A phenylalanine on one of the target's helices, with an arginine a turn away, offers a binder an oily ring and a positive charge side by side. The target is a DUF4142 domain-containing protein from Armatimonadota, and the binder is a 66-residue minibinder with two helices. Every structure and outcome here is computed, and no binding has been measured.

Target sequence: MSRWMCVVSVLLLGGCGSDSSKAGVSAPASSPPTSMGSPATPEERLFESLRSAAFQFAASVTGIESSLEEARGLAASSAVSAETKEALADVIDYLDSAGSIVSELTDIVPSRSDLAVQFKNYKKKRESHALTAEDALADLQECRGLLSSIVESTPVGRASGVEHLLSVIEVNIQDVEGALRTLTEDLD

Starting binder: DSFEQDVQQFVQSFQRRLSAQIKLIEEASSSDDDDDDALAEYSSRLEIFEDNFVKALDKLLKKFAD

In silico complex, binder last:
Amino acid sequence: MSRWMCVVSVLLLGGCGSDSSKAGVSAPASSPPTSMGSPATPEERLFESLRSAAFQFAASVTGIESSLEEARGLAASSAVSAETKEALADVIDYLDSAGSIVSELTDIVPSRSDLAVQFKNYKKKRESHALTAEDALADLQECRGLLSSIVESTPVGRASGVEHLLSVIEVNIQDVEGALRTLTEDLD
Amino acid sequence: DSFEQDVQQFVQSFQRRLSAQIKLIEEASSSDDDDDDALAEYSSRLEIFEDNFVKALDKLLKKFAD
Repeated sequence: MSRWMCVVSVLLLGGCGSDSSKAGVSAPASSPPTSMGSPATPEERLFESLRSAAFQFAASVTGIESSLEEARGLAASSAVSAETKEALADVIDYLDSAGSIVSELTDIVPSRSDLAVQFKNYKKKRESHALTAEDALADLQECRGLLSSIVESTPVGRASGVEHLLSVIEVNIQDVEGALRTLTEDLD
Repeated sequence: DSFEQDVQQFVQSFQRRLSAQIKLIEEASSSDDDDDDALAEYSSRLEIFEDNFVKALDKLLKKFAD
């Protein structure tokens, strides 16, 4: 616990200072403000693209798992209609599918040595991973459509649980979309 | 550093989702008659969510921080 608090605290302090990233250099405005680190090789760029996507997929899978628990709780509630329960059963099926797909996508990053030896293979797999991510996104978009329909057909004040689930699904969609953008950006 | 940005992005997603869960708990605890069952349910979901997110981050750090 305490090591996690230290790690989270350091990352939060860095993240909380993100608006000062430009302000911290108010003194020197060097025209060639170049990171003097090594230029990223094509292999490093591919590795970093896959790793960045894996972090985003990992965030999404934890969100989808939470959404599944929330949807199951709503479907079991006596407060929702039989029609809403039928729609939630479909939502649960789509979330199960999307969660399974995204869970596999969290494990797309090879070792650096494997990537170097099989660079063209992993570059090709990156394209396949993007197509797989589109399948998960389609499942999440089906969930969004079903939940939106429930909200529209439910009296105000009686859809708060579904409205919350819908808001969480939107975050799940954003994380998968972010990973998809990462997997489809030109490496150069 | 690209790795630090990946970790920061993951933590930011956690913070967004955590805020949503905390709002549920705040709404349940601010009612005139506290709903103990709802508070217990939301608190349990928050613990599970926190544990799962911490486990996911630990796995990513073990894989990539070496």

That phenylalanine is the target's F55. In the starting model, the binder's F3, V7, F10, L60 and F64 gather around it, while binder D6 forms a salt bridge with the arginine, R51. Farther along, the binder's first helix passes the target's D175, V171 and H164. All mutations are in the binder, and each variant is built on and compared with the running best, initially the starting design.

What does L24R/V54M/F64V do? Predicted affinity decreases sharply. Before the change, L24 rests against the target's H164, V54 has no lasting contact, and F64, at the end of the second helix, lies against the target's R51, F55 and V109. The variant cannot be placed with confidence, so its contacts are unknown. Valine may be too small to replace the ring at 64, though the other mutations could also contribute.

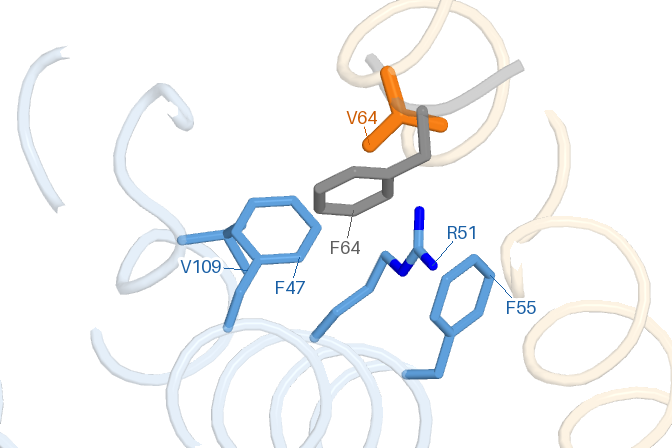
F64V near target residues F47, R51, F55 and V109, with the old side chain gray, the new one orange and the target's residues blue, as in all close-ups. Here and below, any dashes link polar atoms that lie close in one sampled model; the text counts only contacts that most of the models share.

How does R17I/A20L/E50Q fare? It ranks far worse, with no reliable binding arrangement. R17, midway along the first helix, had touched the target's V171, hydrogen-bonded to N172 and paired with D175. Isoleucine can make neither polar interaction. A20 only grazed the target's H164 and E50 had no stable partner, but the loss cannot be assigned to any one mutation.

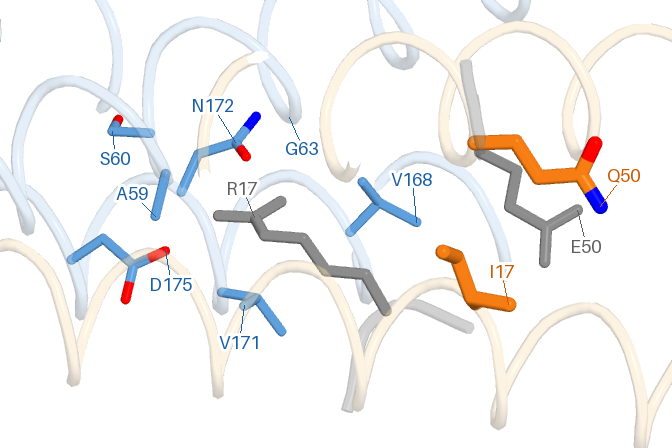
R17I and E50Q, overlaid on the earlier design's pose, with target residues including V171, N172 and D175.

What about F3R/Q8H/Q15R, all in the first helix? Predicted affinity drops steeply, and the model settles on no convincing complex. F3 had covered the target's R51 and F55, whereas Q8 and Q15 merely brushed its L11 and L12. Arginine at 3 swaps a ring for a positive charge beside a target arginine, a plausible source of trouble.

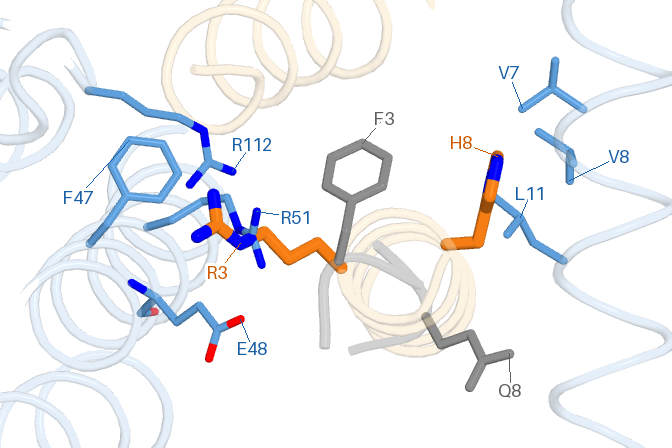
F3R and Q8H, overlaid on the earlier design's pose, with target residues including V8, L11 and R51.

Where does V11D/F53L/A56R land? It ranks far below the starting design, and its placement is uncertain. V11 had leaned on the target's L11, F53 had covered A59 and T62, and A56 had just reached T62. Two small nonpolar side chains become charged and a ring becomes a smaller leucine, and any of these might disturb the fit.

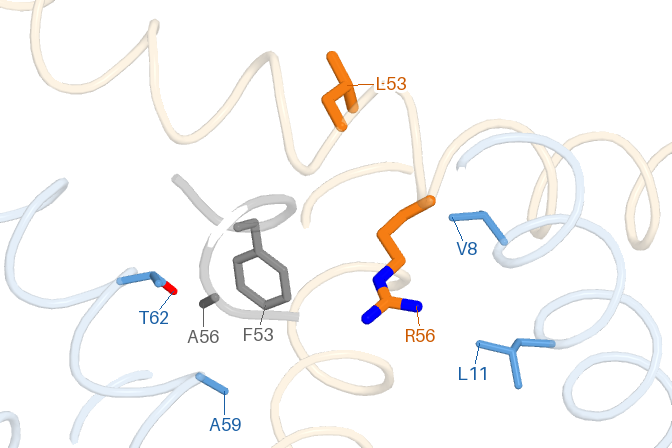
F53L and A56R, overlaid on the earlier design's pose, with target residues V8, L11, A59 and T62.

What happens with L24Y alone? Predicted affinity increases, and this variant becomes the running best. Leucine, late in the first helix, touched only the target's H164, while tyrosine lies against both H164 and G161. Glycine has no side chain, so it probably leaves a shallow surface that a flat ring can cover. Elsewhere, binder I22 gains a contact with the target's W4.

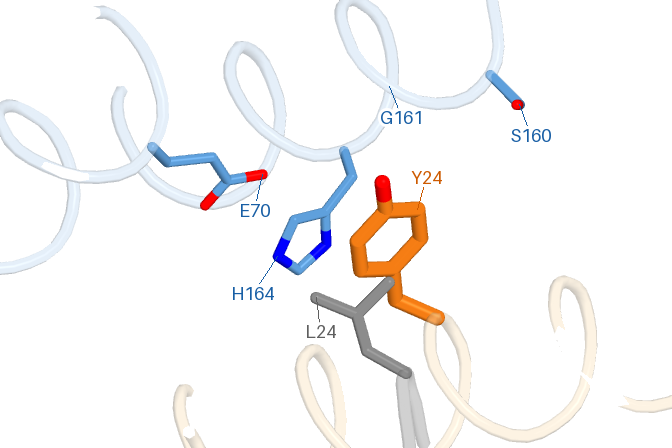
L24Y with target residues E70, S160, G161 and H164.

How does D6I/A20Y/Q21N compare? It ranks far worse, and the binder shifts on the target. I6 touches the target's S52, F55 and Q56 but loses aspartate's salt bridge to R51 and hydrogen bond to S52. Y20 now meets the target's S167 and V171, and N21 hydrogen-bonds to H164, where the old residues made only glancing contact. Binder F10 also loses the target's A58. The new contacts may not make up for the lost polar pairing at 6, although that mutation is not tested alone.

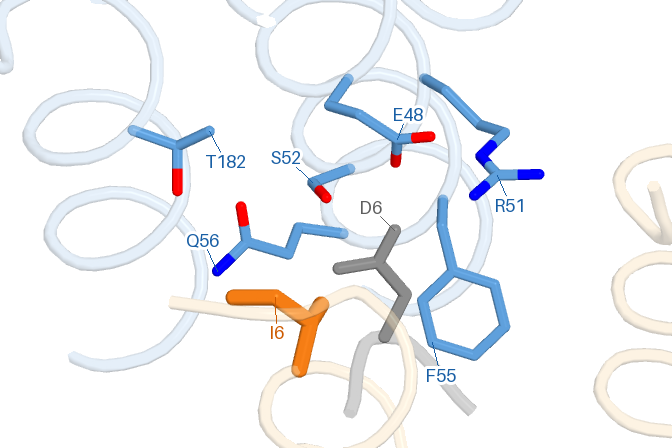
D6I with target residues including R51, S52, F55 and Q56.

What comes of V11K/R16H/A20L? It ranks better and replaces the running best, so all three mutations join Y24. Position 11 goes from no lasting contact to brushing the target's L11. H16 gives up arginine's salt bridge to the target's D175 and only skims V171 and Q174. L20 settles against the target's S167 and V168, a patch that alanine hardly reached. Binder Q21 also gains a hydrogen bond to the target's E70, and binder F49 meets S66. Fuller packing at 20 is a reasonable explanation, but A20L also appeared in a variant that ranked far worse, so it is no guarantee.

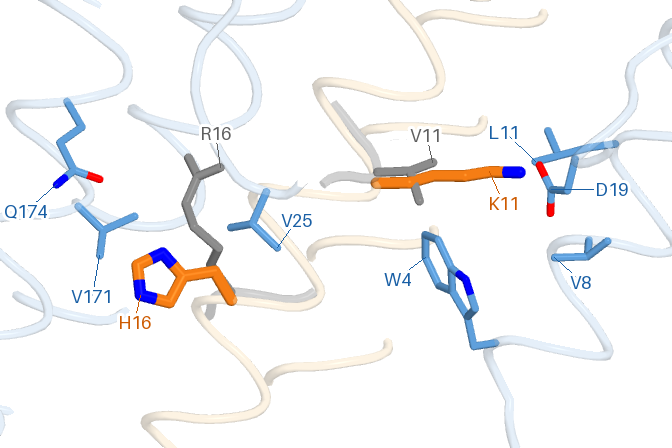
V11K and R16H with target residues including L11, V171 and Q174.

What is the effect of D1S/S2A/K11L? Predicted affinity is essentially unchanged, and the running best stays. Position 1 has no regular partner either way. A2 keeps serine's contact with the target's E48 but loses its hydrogen bond to R51, and leucine at 11 only grazes the target's V7 and L11. These positions appear peripheral.

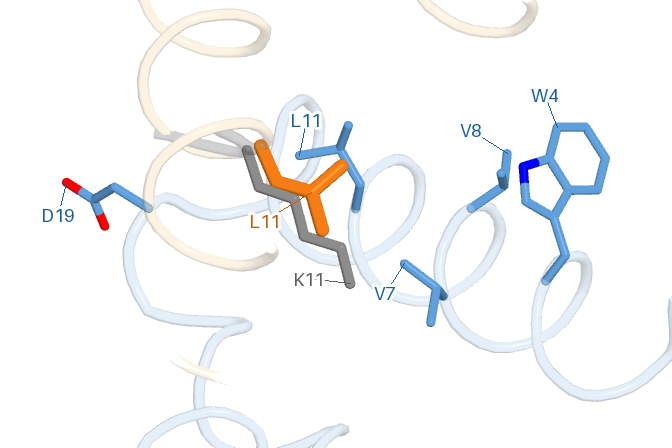
K11L with target residues including V7, V8 and L11.

And R45K/F53Y/F64R, all in the second helix? This variant ranks far worse and yields no trustworthy complex. R45 had been at the fringe of the target's E70, F53 had lain across A59, T62 and G63, and F64 had nestled among F47, R51, F55 and V109. Arginine at 64 would bring a charge into a largely oily patch beside another positive charge, which makes it a likely suspect.

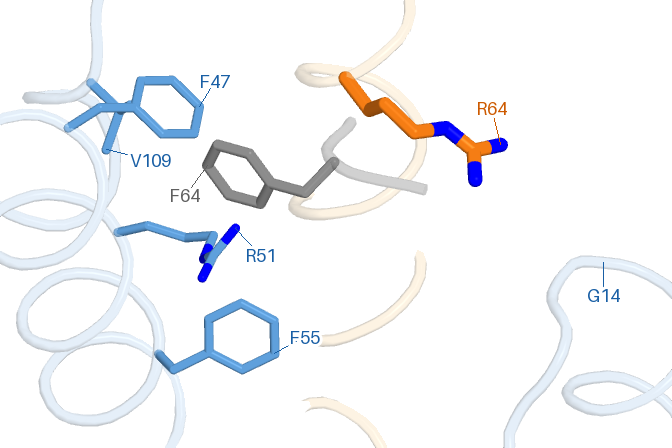
F64R, overlaid on the earlier design's pose, with target residues including F47, R51, F55 and V109.

What does S43I do by itself? The ranking holds about level, and the mutation is not kept. Neither side chain at this second-helix position makes steady contact with the target. Binder Y42 gains a hydrogen bond to the target's H164, while binder Q21 loses its bonds to E70 and H164 and binder R17 stops packing against N172. These indirect changes may roughly cancel.

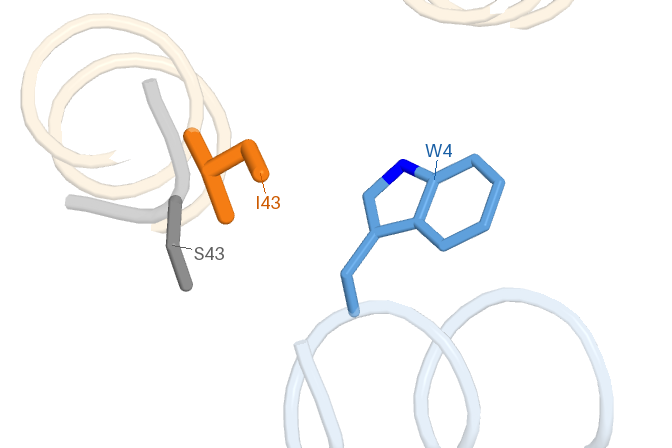
S43I with target residue W4.

How does F3L/F53Y/K63H turn out? Predicted affinity decreases, and the binder moves. L3 still touches the target's R51 and F55, though with a smaller side chain. Y53 stays against the target's A59 and T62 and adds hydrogen bonds to the backbone of A59 and G63. H63 loses lysine's salt bridge to the target's D107 and barely reaches V109, and binder Q21 lets go of E70. The lost charge pair may matter, and the added hydrogen bonds do not rescue the combination.

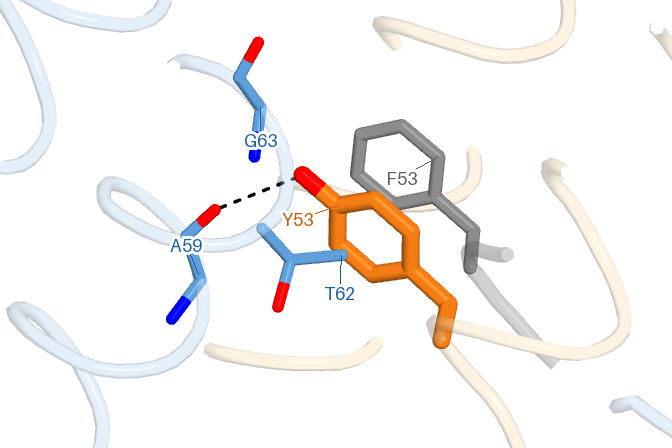
F53Y with target residues A59, T62 and G63.

Where does Q5R/Y24E/D58E stand? It ranks about the same, leaving the running best in place. Positions 5 and 58 have no consistent target contact before or after. E24 gives up the target's G161 and sits near the like-charged E70, but it both touches and hydrogen-bonds to H164. The backbone of binder L20 also bonds to that histidine, as binder Q21 loses its bonds to E70 and H164. Polar contact at 24 can apparently stand in for the ring here.

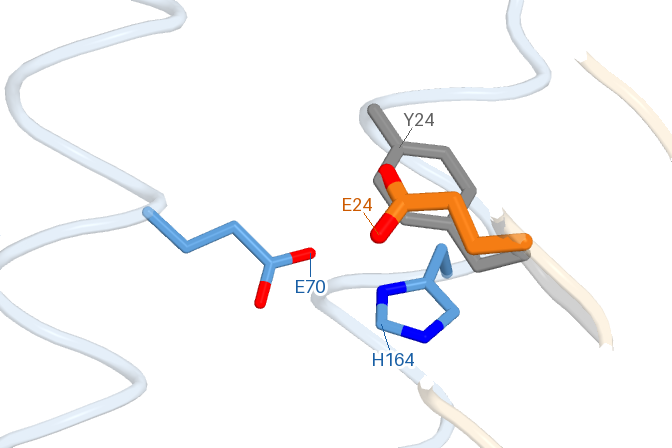
Y24E, with the old binder overlaid on the new pose, near target residues E70 and H164.

What follows from Q21F alone? Predicted affinity falls a long way, and no dependable pose emerges. Q21 had hydrogen-bonded to the target's E70 and H164, which phenylalanine cannot do. Other variants lose those bonds at little cost, so the likelier problem is fitting a bulky ring among the present neighbors.

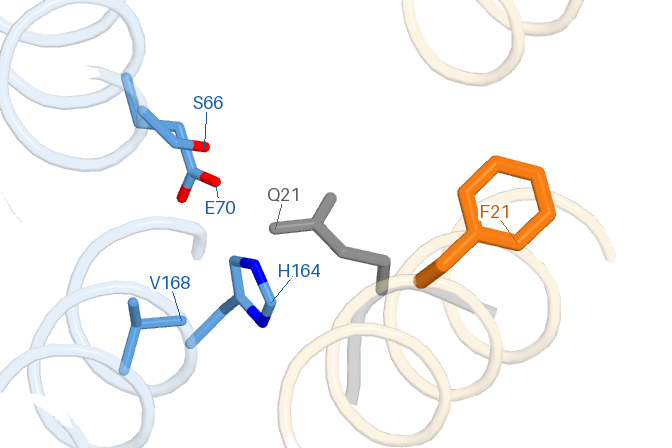
Q21F, overlaid on the earlier design's pose, with target residues S66, E70, H164 and V168.

What about L20I/Y24E/R45L? It ranks far worse, with the binder's position unresolved. L20 had fitted against the target's S167 and V168, Y24 had covered G161 and H164, and R45 had lightly touched E70. Since Y24E was tolerated in another combination, suspicion leans toward the other two mutations. Isoleucine branches closer to the backbone than leucine and may fit this patch less well.

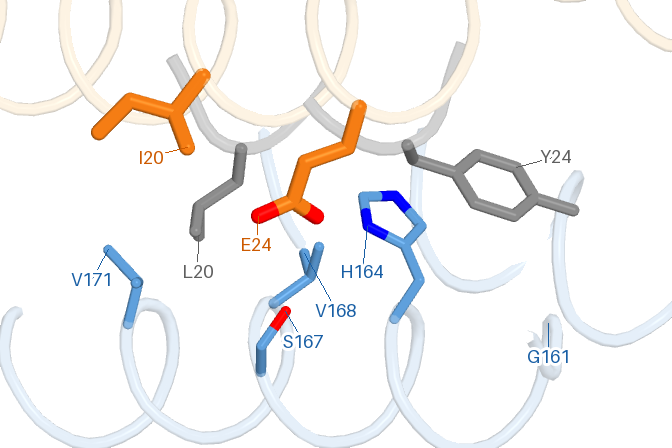
L20I and Y24E, overlaid on the earlier design's pose, with target residues including G161, H164, S167 and V168.

How does D6F/K11R/Y24K do? There is a large decrease in predicted affinity, and the complex is too uncertain to read. Phenylalanine cannot reproduce D6's bonds to the target's R51 and S52, and lysine removes the ring that covered G161 and H164. K11 had hardly touched the target, so the mutations at 6 and 24 seem the likelier causes.

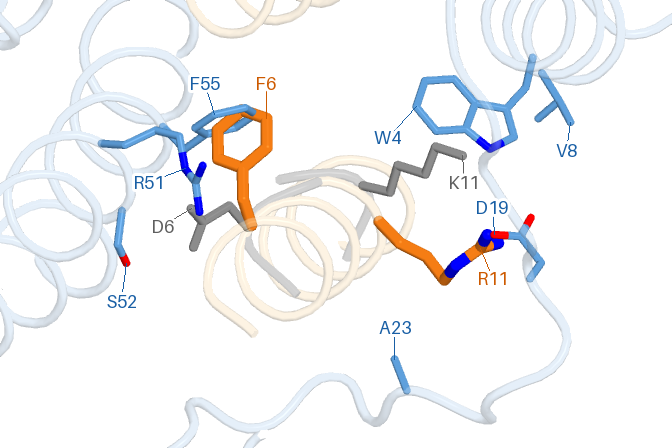
D6F and K11R, overlaid on the earlier design's pose, with target residues including R51, S52 and F55.

What does D6Q/Q21Y/F64R bring? It ranks far behind the running best, again without a credible pose. Glutamine at 6 can hydrogen-bond but lacks the charge that paired with the target's R51. Tyrosine puts a bulky ring where Q21 bonded to the target's E70 and H164, and arginine replaces the ring beside F47 and F55. Each position has featured in an earlier large loss, so their effects cannot be separated.

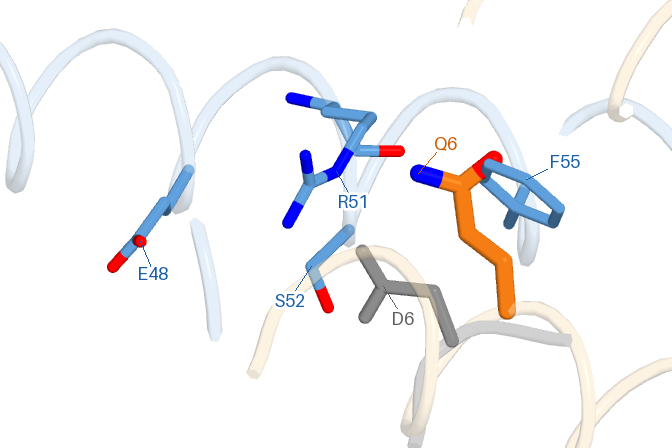
D6Q, overlaid on the earlier design's pose, with target residues E48, R51, S52 and F55.

What happens with F14G/R17T/Q21F? Predicted affinity increases, making this the running best. Position 14 has no steady target contact before or after. T17 gives up arginine's contacts with the target's V171, N172 and D175 and rests on V168 instead, while F21 trades glutamine's hydrogen bonds for packing against H164. The binder shifts: its Y24 reaches the target's S160, its Y42 touches and hydrogen-bonds to E70, and its F49 leaves S66. Because Q21F alone ranked far worse, the smaller residues at 14 and 17 probably allow an arrangement that accommodates the ring.

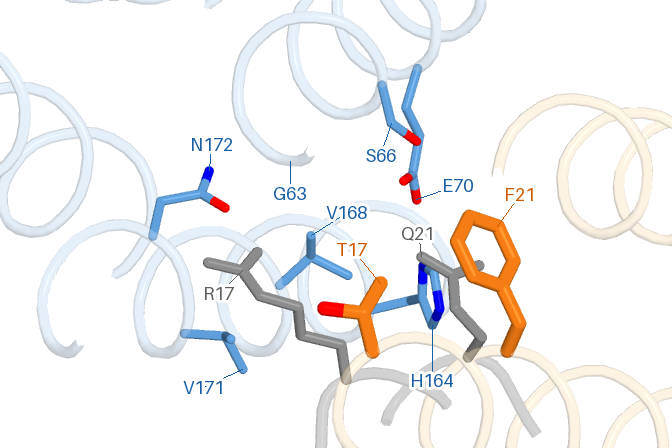
R17T and Q21F with target residues including E70, H164, V168, V171 and N172.

This last variant is the best overall. It carries V11K/F14G/R16H/R17T/A20L/Q21F/L24Y, ranks far better than the start and has a confidently predicted interface.

Final binder: DSFEQDVQQFKQSGQHTLSLFIKYIEEASSSDDDDDDALAEYSSRLEIFEDNFVKALDKLLKKFAD

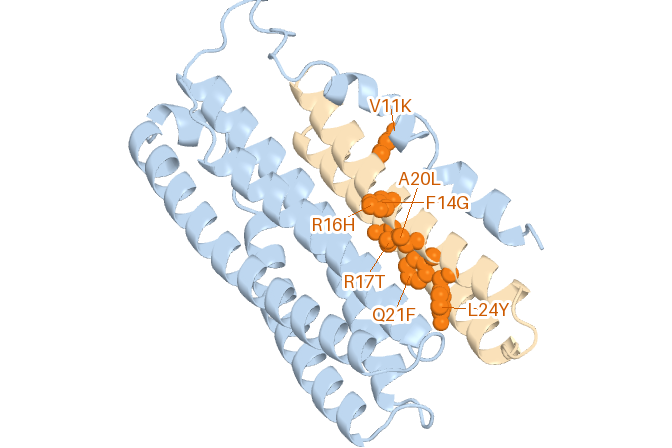
The whole final complex, with the target pale blue, the binder pale orange and the side chains that differ from the start as orange spheres.

So what does this target want from a binder? Around its F55, the predictions favor a nonpolar cluster of binder F3, V7, F10, L60 and F64, with F53 covering the target's A59 and T62. They also favor keeping aspartate at binder position 6 for the target's R51 and S52, and lysine at 63 for D107, although the evidence for these positions comes from retained contacts and combined mutations.

Around the target's H164, the predictions favor leucine at binder position 20, tyrosine at 24 (with glutamate tolerated in one combination), and phenylalanine at 21 when accompanied by G14 and T17. Salt bridges from binder positions 16 and 17 to the target's D175 appear dispensable. The changes to avoid are removing the negative charge at 6, putting arginine or a smaller side chain at 3 or 64, and adding a ring at 21 without adjusting its neighbors.